# Antibody variants against a bacterial aldolase

The target is the putative 4-hydroxy-4-methyl-2-oxoglutarate aldolase of *Pseudomonas fluorescens*.

Target sequence: MNHYLTPDLCDAYPELVQVLEPMFSNFGGRDSFGGEIVTIKCFEDNSLVKEQAELKGNGKVLVVDGGGSLRCALLGDMIAEKAAKNGWEGLVIYGCIRDVDVIAQTDLGVQALASHPKKTEKRGLGDLNVPVTFAGVTFHPGQYIYADNNGVIISPSPLKMPE

Starting Fv, with heavy (HC) and light (LC) chains each numbered sequentially: VH: QVQLVQSGAEVKKPGSSVKVSCKASGGTFSNVSFHWVRQAPGQGLEYLGYIYLSNRGANYNEKFKGRVTITADKSTSTAYMELSSLRSEDTAVYYCARDSDYFYYPGEDYWGQGTMVTVSS VL: DVVMTQSPLSLPVTLGQPASISCRSSQSLTLYGANTELYWFQQRPGQSPRRLIYKASNRDSGVPDRFSGSGSGTDFTLKISRVEAEDVGVYYCMQGLYVIDTFGQGTKLEIK

Backbone model:
Amino acid sequence: MNHYLTPDLCDAYPELVQVLEPMFSNFGGRDSFGGEIVTIKCFEDNSLVKEQAELKGNGKVLVVDGGGSLRCALLGDMIAEKAAKNGWEGLVIYGCIRDVDVIAQTDLGVQALASHPKKTEKRGLGDLNVPVTFAGVTFHPGQYIYADNNGVIISPSPLKMPE
Amino acid sequence: QVQLVQSGAEVKKPGSSVKVSCKASGGTFSNVSFHWVRQAPGQGLEYLGYIYLSNRGANYNEKFKGRVTITADKSTSTAYMELSSLRSEDTAVYYCARDSDYFYYPGEDYWGQGTMVTVSS
Amino acid sequence: DVVMTQSPLSLPVTLGQPASISCRSSQSLTLYGANTELYWFQQRPGQSPRRLIYKASNRDSGVPDRFSGSGSGTDFTLKISRVEAEDVGVYYCMQGLYVIDTFGQGTKLEIK
Repeated sequence: MNHYLTPDLCDAYPELVQVLEPMFSNFGGRDSFGGEIVTIKCFEDNSLVKEQAELKGNGKVLVVDGGGSLRCALLGDMIAEKAAKNGWEGLVIYGCIRDVDVIAQTDLGVQALASHPKKTEKRGLGDLNVPVTFAGVTFHPGQYIYADNNGVIISPSPLKMPE
Repeated sequence: QVQLVQSGAEVKKPGSSVKVSCKASGGTFSNVSFHWVRQAPGQGLEYLGYIYLSNRGANYNEKFKGRVTITADKSTSTAYMELSSLRSEDTAVYYCARDSDYFYYPGEDYWGQGTMVTVSS
Repeated sequence: DVVMTQSPLSLPVTLGQPASISCRSSQSLTLYGANTELYWFQQRPGQSPRRLIYKASNRDSGVPDRFSGSGSGTDFTLKISRVEAEDVGVYYCMQGLYVIDTFGQGTKLEIK
């Protein structure tokens, strides 16, 4: 189990961390997670989320700017299980997810705005690894993100949990 | 500092199985990937698969047709690779490797000393 | 399956001279706006492999600055500016983008 404590990281690295506005809930089976950021910008189309989940995660976190849409889910149980199998640490989704009972049993960090039962269409649209802005911060690919039940933070470089 | 120590050399008969261990000392065991790579005598490196210990996600090279299983035991800080239905062409040195702790030094890399597995009748 | 192809497979070099090893992948390893998942390893005679370069161009800790990596997409190069006796060994490129890593065939560097 990964044991990030966002309050401790904020205290230890006040000049490095930026804190997301508190708008996300933990839905995954892992309530503490962190890693190198991969970004997706999309709107009501989870094609790139699926594509990235099928690649080797290597402990990275997928940060999905879904435009904050509350009209469909960008993540379901099959993609979440694949992401976990492929070594992703988690996802932070500015948008909705579905299959929340299954996702809660998946050993993966998942933070999102809300649940929604309707899936997206897959039209191959969106942008991979571009800067995205939501929750009061701008996310750059290759930066680092950390999340727990207290909130979500980002850093330009990896952080070490304080002793 | 991280050290990976593998189990000793093994001589096996065709059709049997081998389980190679890789014990880690130092550093974190739980937030890393363990990779298994083999090298037949005089040949290049061949990837077998990995396990990501944080969520136990694992994938295996399809070349082995389901004969490879990679596991880990957190209580003993030990990763395992098991290869079944052994053939003479499975004779090789088997390496475990660990990615660095990605949380602050993604460029560090650790390898075990290798385990010679010889498959002969 | 991503096939990694190295050239040359045998590289005899005079001490102090430069060496260059090419690696080509069957699929692009560069994602839009992201680091390339291409790695270089060195295996000295009788030793375990050791990573030299990660993400195409970054030297690993303790790797001398005479080693450099470059390239993107499908074409990558490892360069040694001045070959030393300790550089004898086999060099492998590897892709780590897809769920199963794949290695090139290896390039054996020898002092002639």

All structures and outcomes here are computed predictions, and none has been measured.

## CDR-H2 and CDR-L3

Problem: HC Ser54 hydrogen-bonds to target Asn2, Arg30 and Glu89, while LC Leu97 bonds backbone to backbone with target Lys56. What does HC Ser54Glu/LC Leu97Ala do?

Solution: It ranks lower than the start, which remains the running best. No reliable pose emerges, but glutamate may be repelled by target Glu89.

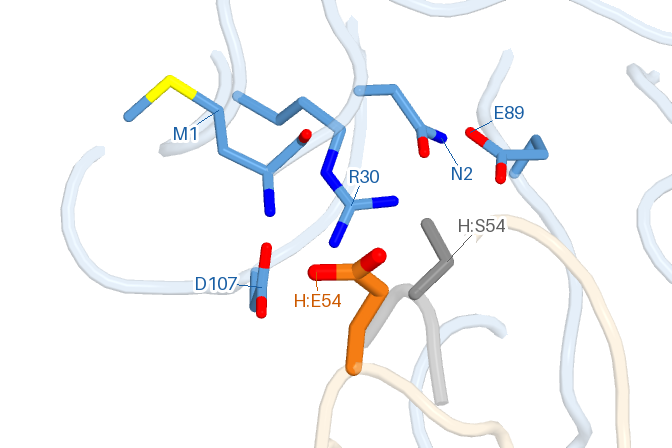
HC Ser54Glu overlaid on the earlier pose, with the old side chain gray, the new one orange, and target residues, including Arg30 and Glu89, blue. In every panel, a dashed line is a polar contact in that particular model; some don't hold up in repeat predictions, and the text doesn't count them.

Problem: HC Tyr50 hydrogen-bonds to the backbone of target Lys85 and Asn86, and LC Leu97 to that of target Lys56. How does HC Tyr50Lys/LC Leu97Phe fare?

Solution: Predicted affinity is lower, and the new contacts are uncertain. Another positive charge may be unwelcome near the target's lysines.

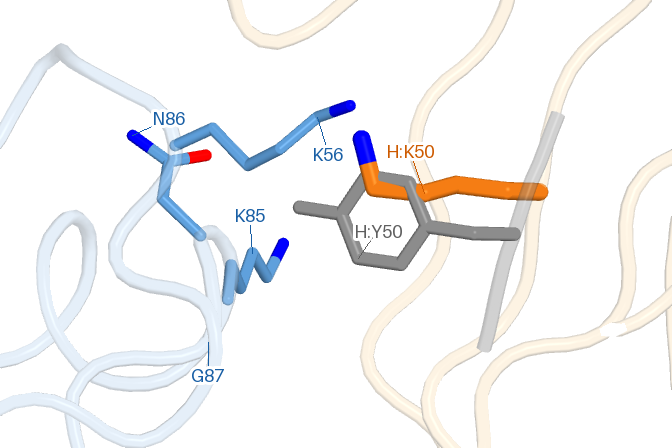
HC Tyr50Lys with target Lys56, Lys85 and Asn86.

Problem: LC Gly96 grazes target Lys56, with which LC Asp101 forms a salt bridge. What follows from LC Gly96Asn/Asp101Gly?

Solution: The variant underperforms in silico and cannot be placed with confidence. Losing the charge that pairs with the lysine is a plausible cause.

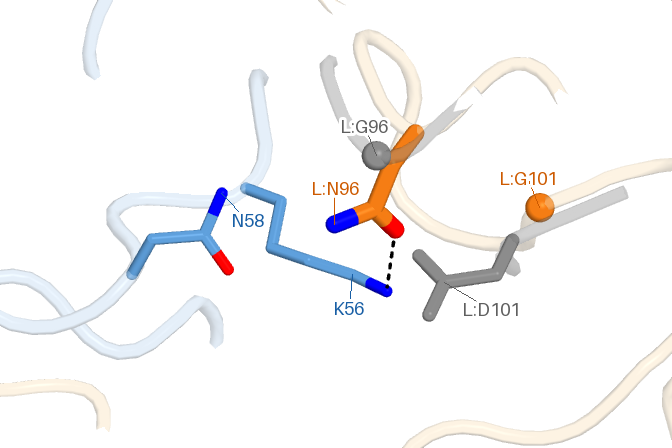
LC Gly96Asn/Asp101Gly with target Lys56 and Asn58.

Problem: LC Lys55 forms a salt bridge with target Glu36, and LC Tyr98 rests against target Leu55. Where does LC Lys55Tyr/Tyr98Asp rank?

Solution: It ranks lower, with no dependable pose. It probably gives up both a charge pair and an aromatic cover for the target leucine.

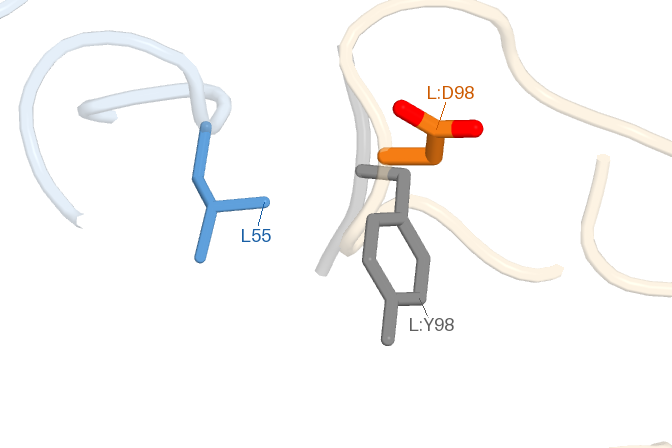
LC Tyr98Asp with target Leu55.

Problem: HC Ser54 bonds to target Asn2, Arg30 and Glu89, while HC Asn55 bonds to the backbone of target Ala84 and touches target Asp107. What about HC Ser54Arg/Asn55Arg?

Solution: This is expected to be a weaker binder. Its geometry is unresolved, but despite the acids nearby, long arginines may crowd a site suited to short polar groups.

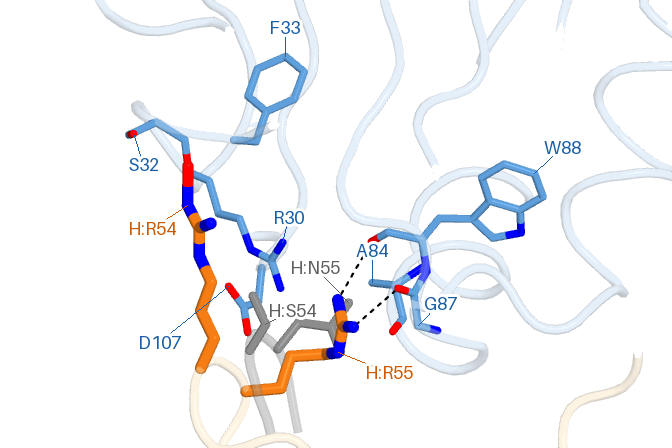
HC Ser54Arg/Asn55Arg with target Arg30, Ala84 and Asp107.

Problem: HC Asn59 hydrogen-bonds to target Asn86 and the target Lys85 backbone, and LC Asp101 pairs with target Lys56. Does the conservative HC Asn59Thr/LC Asp101Glu matter?

Solution: It is predicted to destabilize the complex, and its pose is unclear. Since charge is preserved, side-chain length and shape may count at one or both sites.

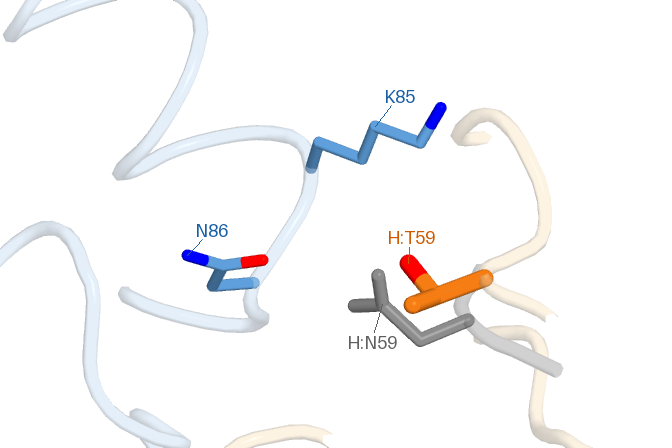
HC Asn59Thr with target Lys85 and Asn86.

## CDR-H1, CDR-L1 and the rim

Problem: HC Asn31 hydrogen-bonds to target Asn2, and LC Leu97 to the target Lys56 backbone. How does HC Asn31Gly/LC Leu97Tyr compare?

Solution: It ranks lower, without a trustworthy pose. Glycine removes a bonding amide, and an aromatic ring may fit poorly at LC 97, as the phenylalanine variant also allows.

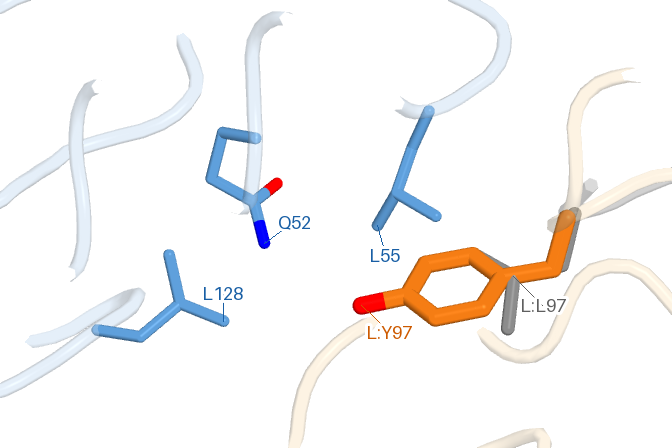
LC Leu97Tyr with target Gln52, Leu55 and Leu128.

Problem: LC Ala34 brushes target Asn129, and LC Asp101 balances the charge of target Lys56. What does LC Ala34Leu/Asp101Gln bring?

Solution: Predicted affinity is lower, and contacts cannot be assigned. Neutral glutamine cannot keep the salt bridge, though the bulkier leucine may share the blame.

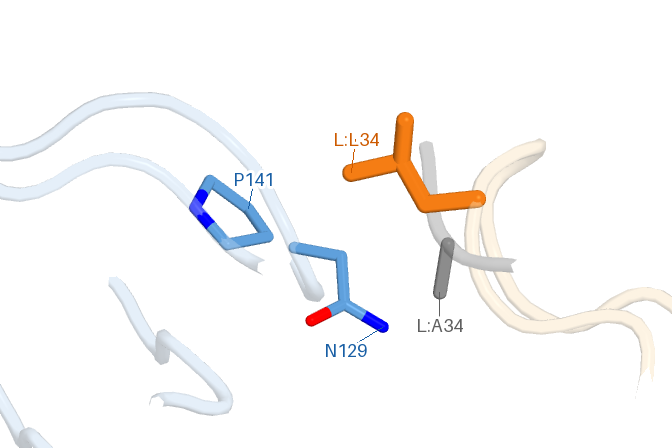
LC Ala34Leu overlaid on the earlier pose, with target Asn129 and Pro141.

Problem: LC Gly33 skims target Asn129 and Pro141, while LC Val99 nestles against target Leu55, Lys56 and Asn86. What happens with LC Gly33Ile/Val99Asn?

Solution: It underperforms the start in silico. With no settled pose, one can only infer that asparagine suits the packing site poorly or that isoleucine strains CDR-L1.

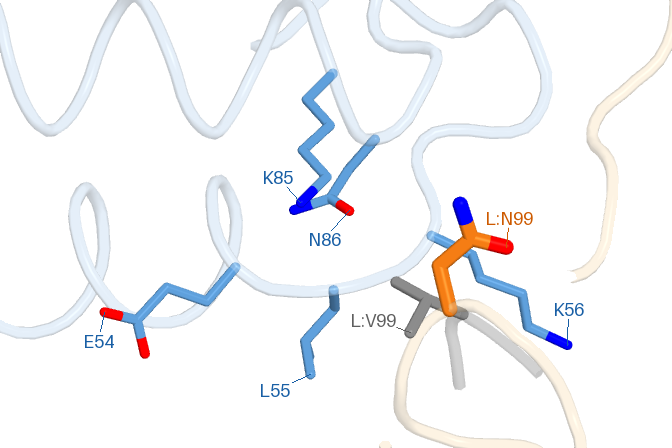
LC Val99Asn with target Leu55, Lys56 and Asn86.

Problem: HC Asn55 contacts target Ala84 and Asp107, and HC Tyr102 lightly touches target Asn58, Tyr144 and Pro158. How does HC Asn55Phe/Tyr102Asn do?

Solution: A weaker binder is expected, and its placement is doubtful. Phenylalanine's side chain cannot hydrogen-bond to the target backbone, which may explain the loss.

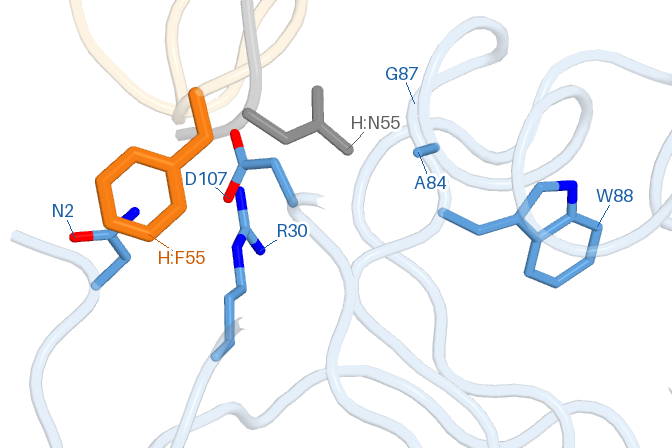
HC Asn55Phe with target Arg30, Ala84 and Asp107.

## Around target Leu55 and Lys85

Problem: HC Tyr105 has no lasting target contact, whereas LC Val99 touches target Leu55, Lys56 and Asn86. What comes of HC Tyr105Val/LC Val99Leu?

Solution: It ranks far higher and becomes the running best. HC Val105 also lacks steady contact, and LC Leu99 keeps target Lys56 and Asn86 but loses target Leu55. These contacts do not explain the gain.

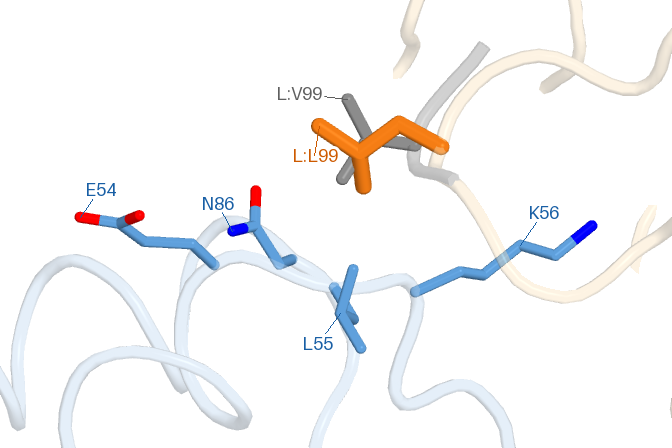
LC Val99Leu with target Leu55, Lys56 and Asn86.

Problem: HC Asn31 now lies against target Asn2, and LC Tyr98 against target Leu55. What is the effect of HC Asn31Tyr/LC Tyr98Glu?

Solution: Predicted affinity is far lower, with no credible pose. As with aspartate earlier, an acid at LC 98 may be a poor partner for leucine, although HC Tyr31 could also interfere.

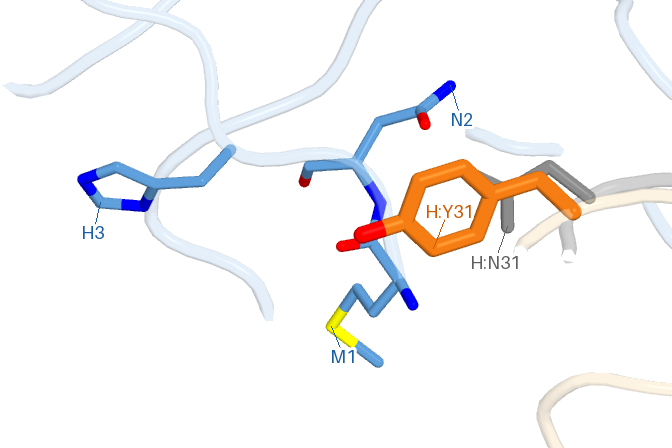
HC Asn31Tyr overlaid on the earlier pose, with target Met1, Asn2 and His3.

Problem: In the running best, HC Ala58 has no persistent contact, and LC Leu99 touches target Lys56 and Asn86. Where does HC Ala58Thr/LC Leu99Val land?

Solution: It outperforms by a wide margin in silico, and both changes carry forward. The HC Thr58 backbone bonds to target Lys85, and LC Val99 regains target Leu55. HC Pro106 meets target Asn58, and LC Leu97 recovers its backbone bond with target Lys56. Either change may seat the loops better, and leucine at LC 99 is evidently not needed to outrank the start.

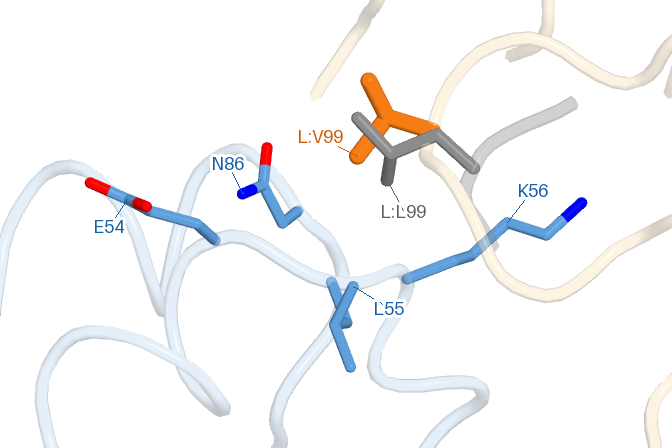
LC Leu99Val with target Leu55, Lys56 and Asn86.

Problem: HC Thr58 bonds through its backbone to target Lys85, while LC Leu97 leans on target Leu55 and bonds to target Lys56. What does HC Thr58Tyr/LC Leu97Asp do?

Solution: It is predicted to destabilize the complex greatly. Both positions keep backbone bonds, but LC Asp97 loses the packing against target Leu55, and LC Lys55 comes close to target Lys60. An acid beside leucine and repulsion between the lysines are both plausible costs.

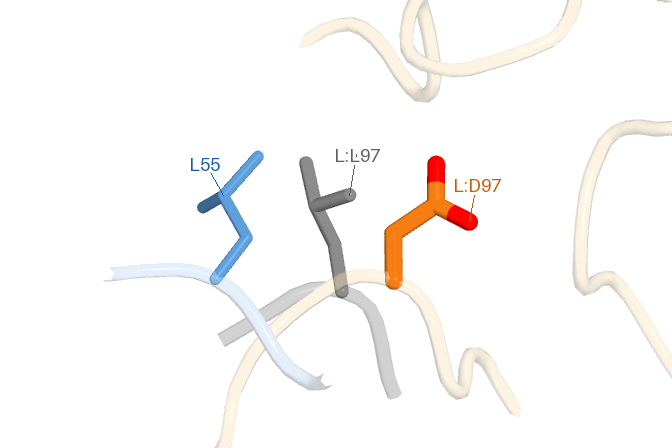
LC Leu97Asp with target Leu55.

Problem: Starting from those same contacts with target Lys85, Leu55 and Lys56, how does HC Thr58Trp/LC Leu97Gly fare?

Solution: It ranks about the same, so the running best stands. Both positions still make backbone bonds, and HC Trp58 lies against target Lys85. LC Leu31 and Tyr32 reach target Leu55, the latter also touching target Val38. However, HC Asn31 loses its bond to target Asn2, and LC Val99 leaves target Lys56. Gains and losses may cancel, and bulk at HC 58 seems tolerable.

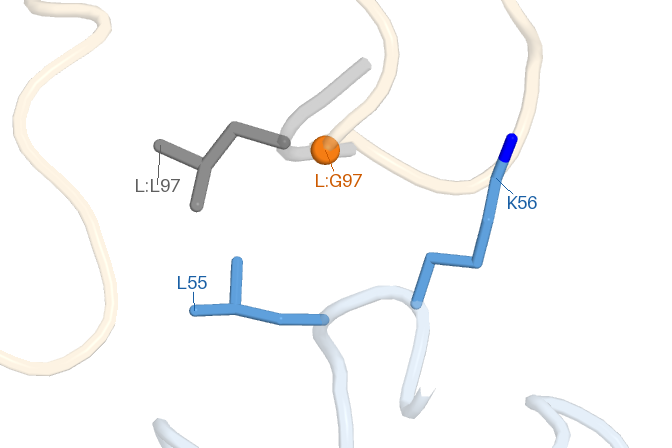
LC Leu97Gly with target Leu55 and Lys56.

## CDR-H3 and neighbouring loops

Problem: HC Gly57 only just reaches target Lys85, and HC Glu108 has no stable target contact. What follows from HC Gly57Ala/Glu108Met?

Solution: The variant is expected to be a stronger binder and becomes the running best. HC Ala57 packs against target Lys85. HC Asn59 bonds to that lysine's backbone instead of target Asn86, while LC Val99 loses target Lys56. The added methyl may improve the fit, but its effect cannot be separated from methionine's.

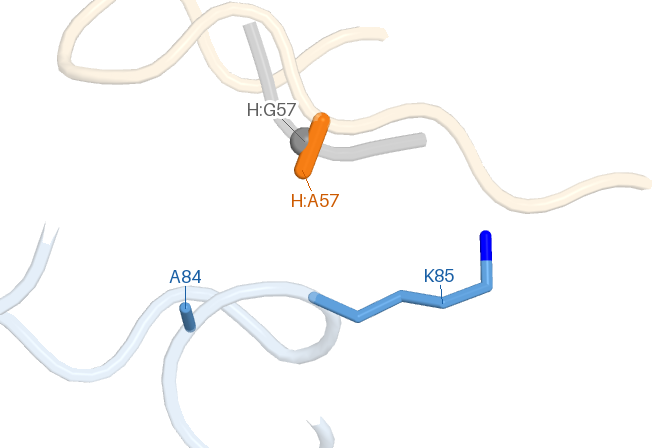
HC Gly57Ala with target Ala84 and Lys85.

Problem: HC Gly107 makes no consistent contact, and LC Ala34 grazes target Asn129. How does HC Gly107Gln/LC Ala34Gly rank?

Solution: It ranks far lower. HC Gln107 bonds to target Lys56, which HC Tyr50 now touches too. HC Phe103 bonds to target Tyr144, and LC Tyr32 meets target Leu48. Yet LC Gly34 has no steady contact, HC Tyr104 leaves target Asn58 and Gly59, and HC Asn59 stops packing against target Lys85. Glutamine may reshape CDR-H3 at a cost the new contacts cannot repay.

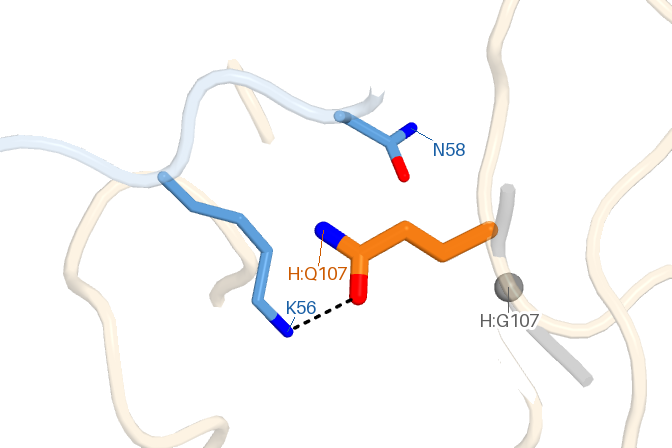
HC Gly107Gln with target Lys56 and Asn58.

## The whole interface

The best design carries HC Gly57Ala/Ala58Thr/Tyr105Val/Glu108Met with the starting LC. It ranks far higher than the start, and its interface is confidently predicted.

Its sequence: VH: QVQLVQSGAEVKKPGSSVKVSCKASGGTFSNVSFHWVRQAPGQGLEYLGYIYLSNRATNYNEKFKGRVTITADKSTSTAYMELSSLRSEDTAVYYCARDSDYFYVPGMDYWGQGTMVTVSS VL: DVVMTQSPLSLPVTLGQPASISCRSSQSLTLYGANTELYWFQQRPGQSPRRLIYKASNRDSGVPDRFSGSGSGTDFTLKISRVEAEDVGVYYCMQGLYVIDTFGQGTKLEIK

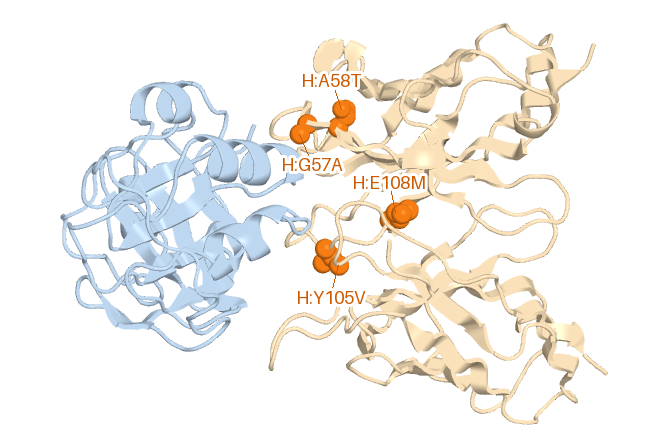
The final complex, with the target pale blue, the binder pale orange and side chains that differ from the start as orange spheres.

What does this target want? Because changes come in pairs, single-position preferences are inferences. In CDR-H2, the predictions favor short polar side chains: HC Ser54 for target Arg30 and Glu89, and HC Asn55 and Asn59 for the target backbone at Ala84 and Lys85. HC Tyr52 also bonds to target Glu89, while HC Ala57 and Thr58 engage target Lys85.

In CDR-L3, they favor hydrophobic LC Leu97 and Tyr98 against target Leu55, nonpolar LC Val99 by target Asn86, and LC Asp101 paired with target Lys56. In CDR-H3, HC Phe103, Tyr104 and Pro106 supply rings for packing, alongside HC Val105, Gly107 and Met108.

The predictions disfavor long or bulky residues at HC 54 and 55, acids facing target Leu55, replacing LC Asp101, and new contacts that displace existing packing.